# Mutating a minibinder against a Halanaerobium DUF302 domain protein

The binder covers a surface of a DUF302 domain-containing protein from Halanaerobium where a glycine-rich loop and a short strand lie beside nonpolar helical side chains, with charged residues around the rim. All structures and binding outcomes described here come from computation, and none has been measured.

Target sequence: MSKYGIQKSVELSYQDAVSKVKSELKEEGFGVLAEIDMKKTFKEKLDKDMNNYLILEACNPAFAFEGIGEESELGLLLPCNVIIFENDKQEIKVAAIDPEKALGMSENKKVNEIAQEIKSRLERVIESI

Starting binder, 63 residues: GAEEVLSYLFKDTDKAIRLLMEDAGIDDEELQRIAAIPDPKEKRLAAIDFANHFYWDYLFPGQ

Modelled complex:
């Protein structure tokens, strides 16, 4: 467990880890609404080099639609960030947001139940890589 | 279609399942099994999973 979410080192190449994360997300009903290549972004914007770092904006539409309908501000926390990156030791890491940590306490029981289910699915994704 | 099914998954899961049957077929064995699930939460999660699978190309083109 990390401070913000669920994290794991993997014995895959960066490219294979990206492909595996996307396939495991699909198995849990998450499509990818956006990809942000941070290495490319910082090279283009700042002319700075960094290790591989990809942000995936993962969405399970049934849960996201219901959650935002219950609490409009959940768009600050959805879609869920899932990241694949290479640390300074050249280890490939995968991590997903823990939506219960990001949410904190909500008075809305349905929102808390949705966050728990999303968390359980993202835990399975990370465990399967 | 997918839009109508998704709008009912939490609101009225049995209606969402009936709408799925209109698209996938009334005789679909997995939908029949899902419709018979007694626990409402378990039924809803199974219906969500079926809908995601059945409508995947619509929901996430090219993925």

Initially, binder F10, L45 and I48 gather around target F63, with F10 and I48 also touching target A62. Binder N52, W56 and F60 lie along target K26, G29–G31 and P61. Binder D49 forms a salt bridge with target R121, and binder Q63 hydrogen-bonds to the backbone of target V32. Each design mutates the running best, at first this sequence, and is compared with it.

## Design 1: N52D/F60I

N52D/F60I is predicted to be very harmful. In the starting binder, N52 on helix 4 rests against target G29, and F60 in the terminal loop covers target G31 and P61. The mutant has no reliable modelled placement, so the effects of adding a charge and removing a ring cannot be separated.

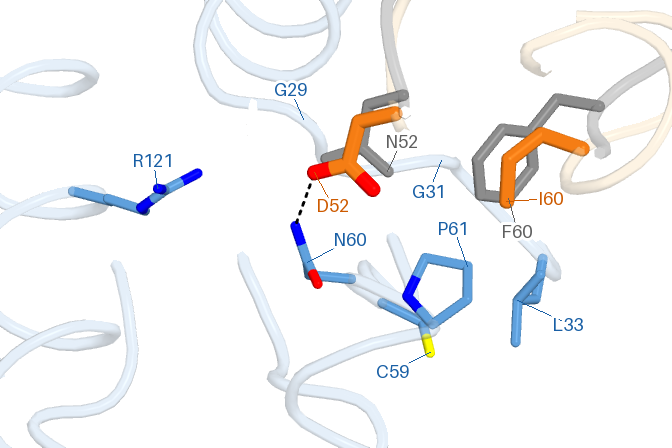
N52D and F60I near target G29, G31 and P61, with old side chains gray, new ones orange and target residues blue. The close-ups each come from a single predicted structure, whose polar contacts are dashed; only those that persist from model to model count as bonds in the text.

## Design 2: F10W/L45M/D49L/N52D

The F10W/L45M/D49L/N52D design is expected to be a weaker binder. In the binder's first loop, W10 gives up target A62 and reaches K110 and I114, while M45 on helix 4 retains target F63 and E117. Binder L49 cannot form the salt bridge to target R121, which passes to D52. The added contacts bring no net benefit, and no single cause stands out.

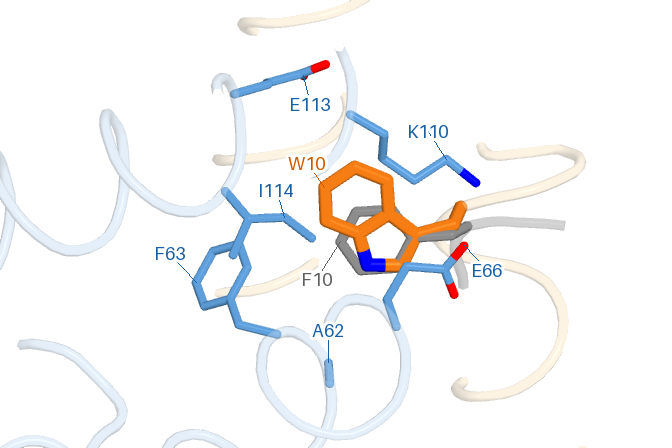
F10W beside target A62, F63, K110 and I114.

## Design 3: N52Q/Q63H

Combining N52Q with Q63H is predicted to be harmful. Binder Q52 leaves target G29 and hydrogen-bonds to target N60 and the A62 backbone. At the binder's C-terminus, H63 keeps the backbone hydrogen bond to target V32 but no longer packs against it. The new polar bonds may not repay the lost packing, since they compete with water.

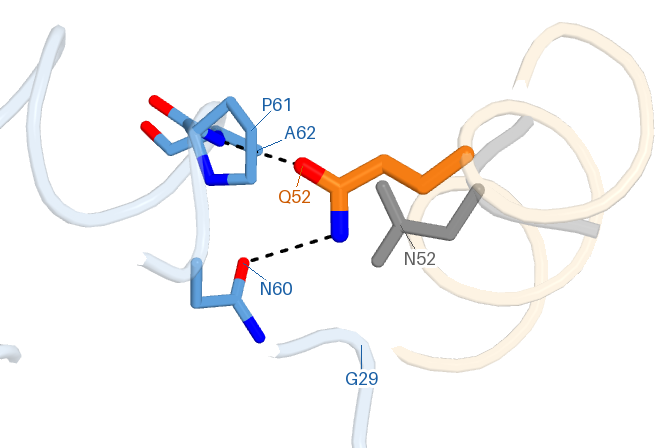
N52Q with target G29, N60 and A62.

## Design 4: F10R/L45W/F60S/Q63D

F10R/L45W/F60S/Q63D is expected to give a much weaker binder, with no dependable position on the target. Charge and bulk replace the binder side chains that flank target F63, while serine removes the ring over target G31 and P61. Both ends of the interface change together, so either could be responsible.

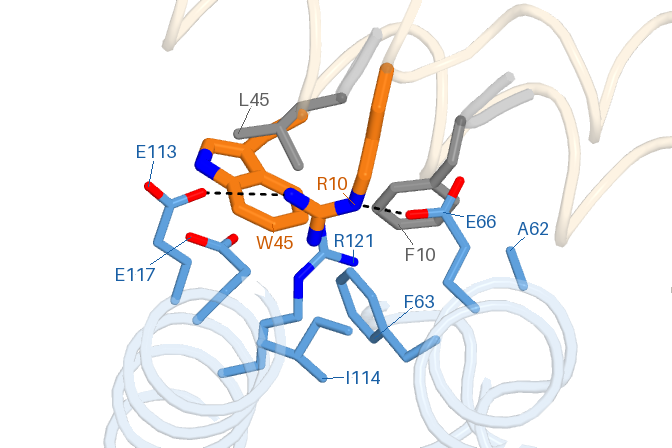
F10R and L45W around target F63, E66 and E117.

## Design 5: L9E/L45A/D49N/F60I

A much weaker binder is also expected from L9E/L45A/D49N/F60I. Binder L9 only grazes target A62, but the other mutations shorten a side chain on target F63, neutralize the partner of target R121 and again remove the F60 ring. The complex is too uncertain to show new contacts.

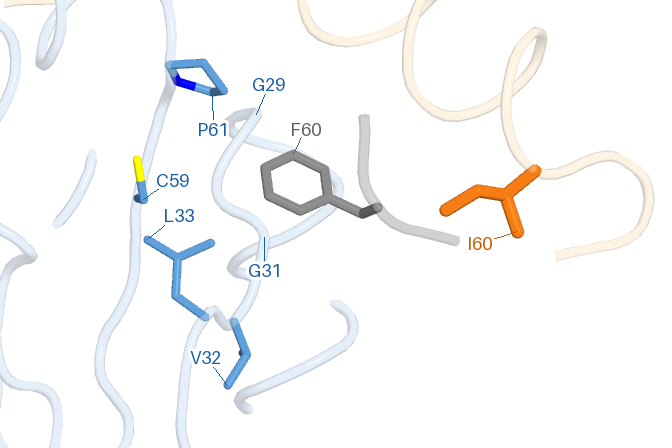
F60I, overlaid on the earlier design's pose, near target G31 and P61.

## Design 6: L6I/N52F

L6I/N52F is predicted to be helpful and becomes the running best. Where binder N52 touched only target G29, F52 spreads across K26, G29, F30 and P61, and binder W56 withdraws from G29 and F30. A flat ring plausibly suits this spot because glycine leaves the backbone open to close packing. On helix 1, binder L6 had skimmed target P61, whereas I6 settles against A62 and F65, so both mutations may contribute.

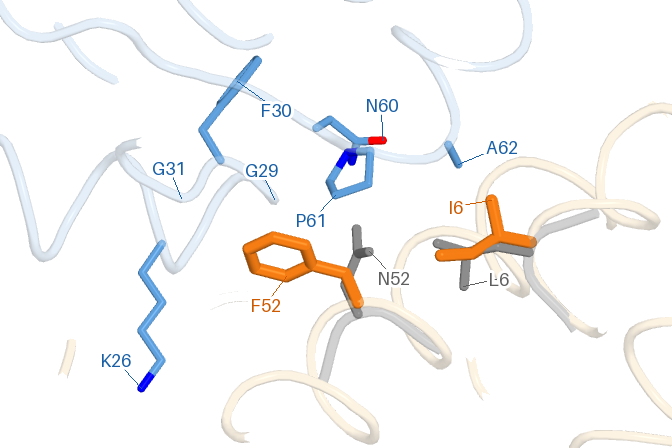
N52F and L6I with target K26, G29, F30, P61 and A62.

## Design 7: L59I/F60L

The L59I/F60L pair is predicted to be strongly harmful. In the running best, binder L59 at the end of helix 4 touches target P61, and F60 spans target G31, V32, L33 and P61. The mutant cannot be placed with confidence. Both replacements are hydrophobic, which suggests that shape matters here as well.

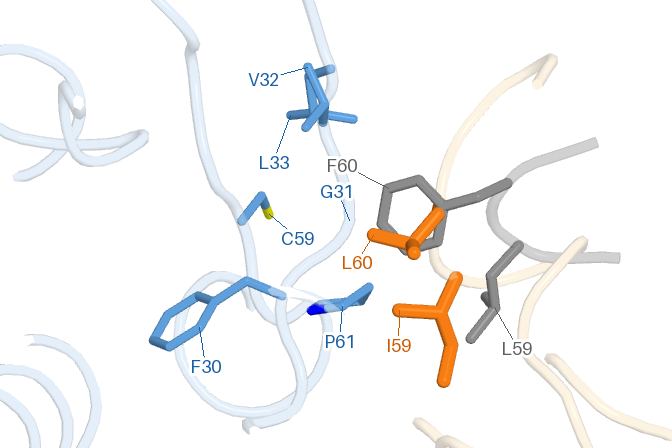
L59I and F60L, superimposed on the earlier pose, beside target G31, V32, L33 and P61.

## Design 8: M21K/W56Y

With M21K/W56Y, the design is expected to be a stronger binder, and both mutations join the running best. Binder position 21 on helix 2 has no persistent target contact before or after. On helix 4, Y56 keeps tryptophan's contact with target K26 but releases G31, which binder F52 now covers. The smaller ring may give F52 room, although an indirect effect of K21 is possible.

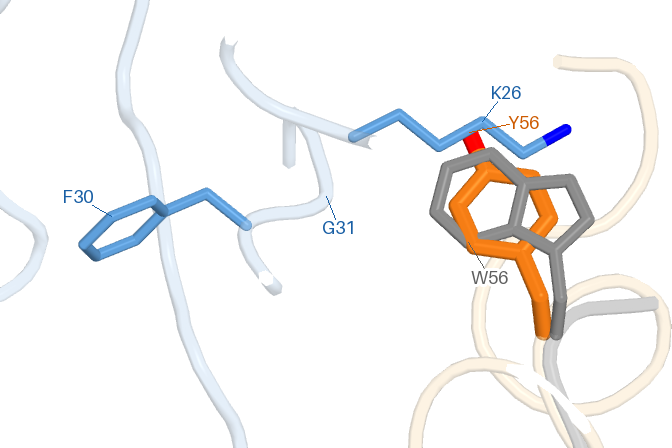
W56Y next to target K26, F30 and G31.

## Design 9: K41Y/F52Q

K41Y/F52Q is expected to be a far weaker binder. Binder Y41 on helix 4 hydrogen-bonds to target E117, where lysine had no lasting contact. Binder Q52 bonds to target N60 and keeps G29, but loses K26, F30, G31 and P61. Binder I6 and F10 also shed contacts. As in design 3, hydrogen bonds appear to be a poor exchange for packing.

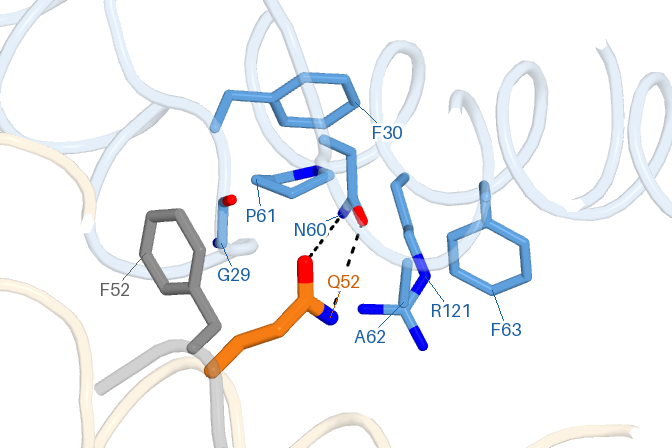
F52Q among target G29, F30, N60 and P61.

## Design 10: F52N/H53E

Substantial harm is predicted for F52N/H53E. Restoring asparagine shrinks the footprint of binder position 52 to target G29, and the neighboring E53 loses histidine's hydrogen bond to the target K26 backbone. Binder Y56 picks up target F30 and G31, apparently without making up for the missing ring.

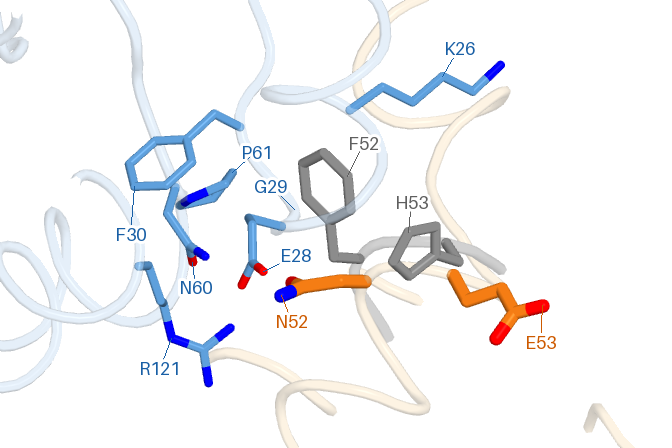
F52N and H53E facing target K26, G29 and F30.

## Design 11: I48L/Y56L

I48L/Y56L is predicted to be very harmful and yields no credible binding arrangement. Binder I48 on helix 4 had fitted against target A62 and F63, and Y56 against K26. Leucine shifts the branch point of the first and removes the ring of the second, and either change could spoil the fit.

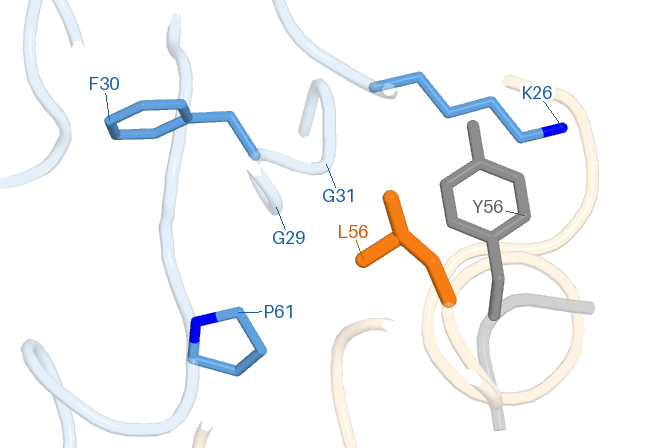
Y56L near target K26, F30 and G31.

## Design 12: L45E/F52N

The expected result of L45E/F52N is a much weaker binder. Binder E45 loses leucine's contact with target F63 and puts a negative charge beside target E117, while N52 again touches only target G29. Binder K41 gains a salt bridge to E117, but like-charge repulsion and lost packing probably outweigh it.

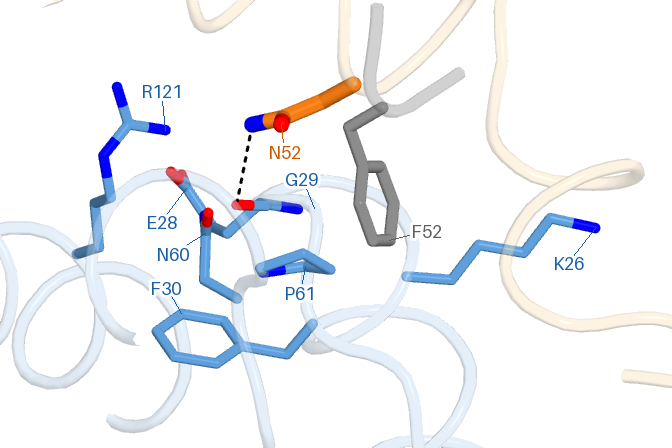
F52N with target K26, G29, F30 and P61.

## Design 13: F10V/K41F/L45V/I48L

F10V/K41F/L45V/I48L is predicted to be severely harmful. Binder K41 had no stable contact, but F10, L45 and I48 all pressed on target F63, and the valines shorten its nonpolar surround. The mutant's placement is unresolved, so loss of this cluster is only a likely explanation.

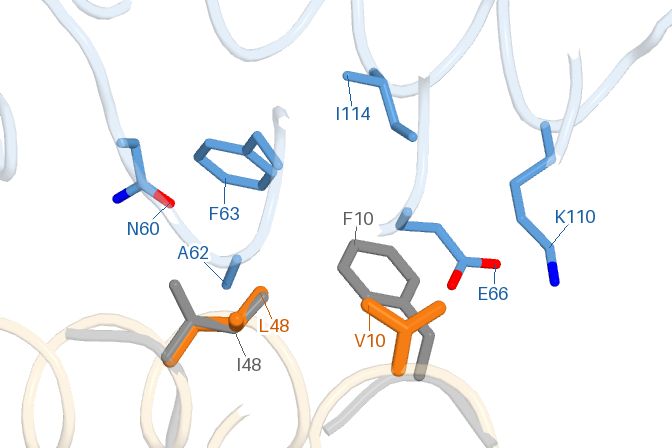
F10V and I48L, laid over the earlier pose, around target A62, F63 and I114.

## Design 14: D49Y/Y56E

A far weaker binder is expected from D49Y/Y56E. Tyrosine removes the charge that paired binder D49 with target R121, and glutamate replaces the ring against target K26. Although binder E56 could in principle pair with that lysine, no trustworthy complex emerges to support this.

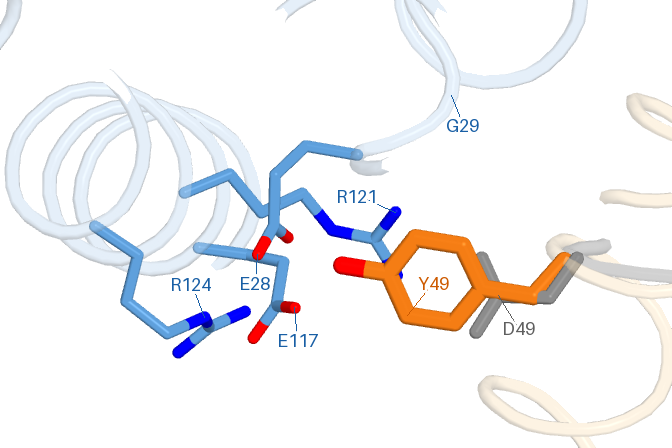
D49Y, overlaid on the earlier pose, near target E117 and R121.

## Design 15: E4S/F10H/L45R/F52N

The E4S/F10H/L45R/F52N combination is predicted to be very harmful. Binder position 4 stays off the interface. Binder H10 hydrogen-bonds to the target A62 backbone but loses I114, R45 trades target F63 for a salt bridge with E117, and N52 retains only target G29. Even complementary polar groups seem unable to offset this much lost nonpolar contact.

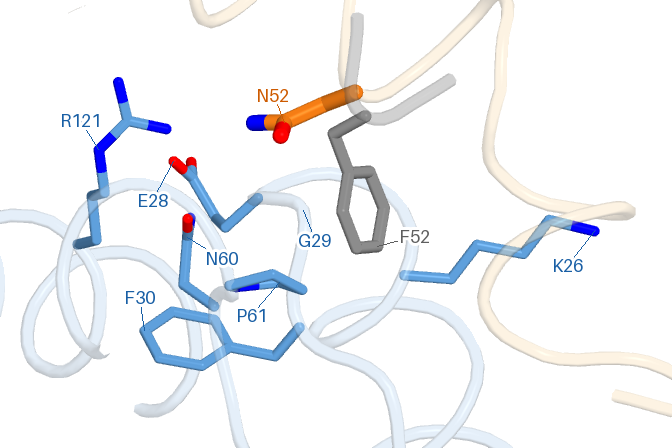
F52N opposite target K26, G29 and P61.

## Design 16: F10L/L45A

F10L/L45A is expected to be a much weaker binder. Binder L10 still touches target A62, E66 and I114, and A45 just brushes E117 and R121, but neither reaches target F63. Binder S7, L9 and K11 pick up nearby contacts. With binder F52 unchanged, the result points to coverage of target F63 as important in its own right.

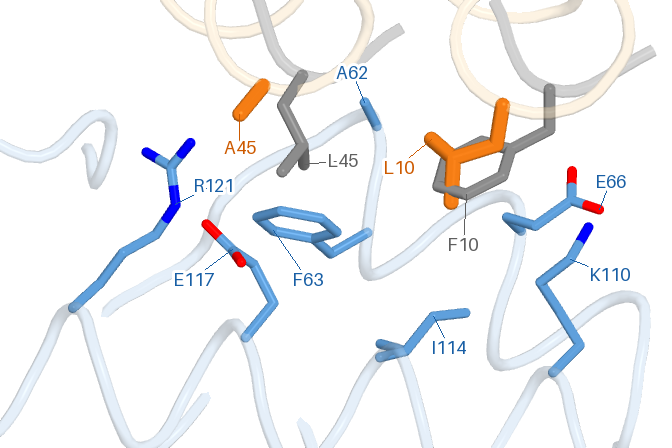
F10L and L45A around target F63, I114 and E117.

## Design 17: I26E/A51F/F54Y/L59F

I26E/A51F/F54Y/L59F is predicted to be helpful and is carried forward as the running best. Binder F59 packs against target P61, which leucine by now only grazed, and aromatic rings often stack well on proline. Binder E26 in a loop and F51 and Y54 on helix 4 make no sustained target contact, but could act through the fold, so F59 cannot take sole credit. The gain comes despite binder I6 leaving target P61 and binder H53 losing its bond to target K26.

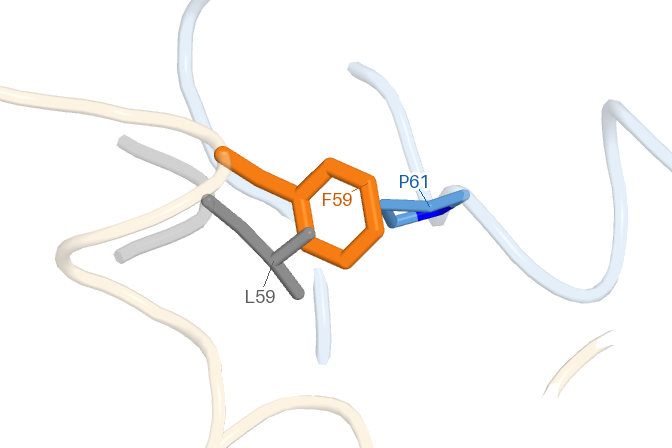
L59F beside target P61.

## Design 18: F59Y/F60T

F59Y/F60T is predicted to be highly harmful, and the binder's position becomes uncertain. Tyrosine adds a hydroxyl to the ring on target P61, while threonine removes the ring spanning target G31–L33 and P61. The latter is the likelier cause, as every design lacking binder F60 fares similarly, though each carries other mutations too.

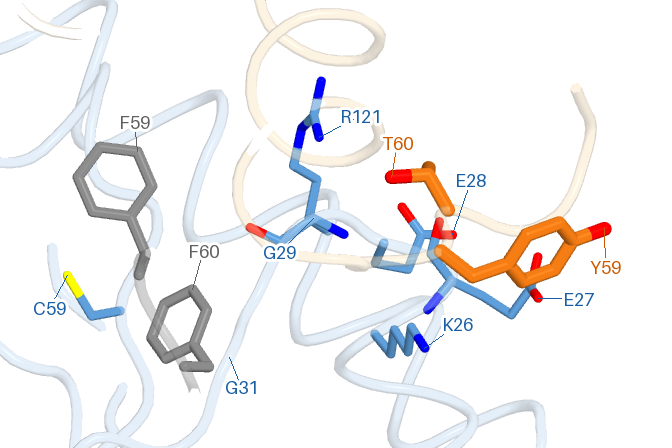
F59Y and F60T, superimposed on the earlier pose, near target G29, G31 and C59.

## What the predictions favor on this target

Design 17 is the overall best. It carries L6I/M21K/I26E/A51F/N52F/F54Y/W56Y/L59F and is expected to be a much stronger binder than the starting sequence, with a confidently modelled interface.

Final binder: GAEEVISYLFKDTDKAIRLLKEDAGEDDEELQRIAAIPDPKEKRLAAIDFFFHYYYDYFFPGQ

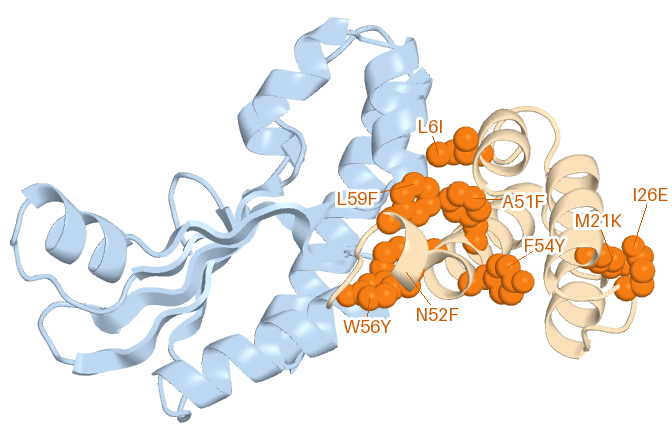
The final complex, with the target pale blue, the binder pale orange and side chains that differ from the start as orange spheres.

The predictions favor aromatic cover over the target's glycine-rich loop, adjoining strand and P61. Phenylalanine at binder positions 52 and 60 has the most consistent support, with Y56 against target K26 and F59 on target P61 completing the patch. Around target A62, F63 and F65, they favor closely fitting nonpolar side chains: binder I6, F10, L45 and I48. Polar contacts remain at the rim, where binder D49 pairs with target R121, binder K11 with target E66, and binder Q63 with the target V32 backbone.

Because every design changes several residues, these preferences are inferences. They argue against polar residues at binder position 52, non-aromatic residues at 56 or 60, shorter side chains around target F63, and a negative charge beside target E117. Above all, they disfavor giving up nonpolar packing to gain a hydrogen bond or salt bridge.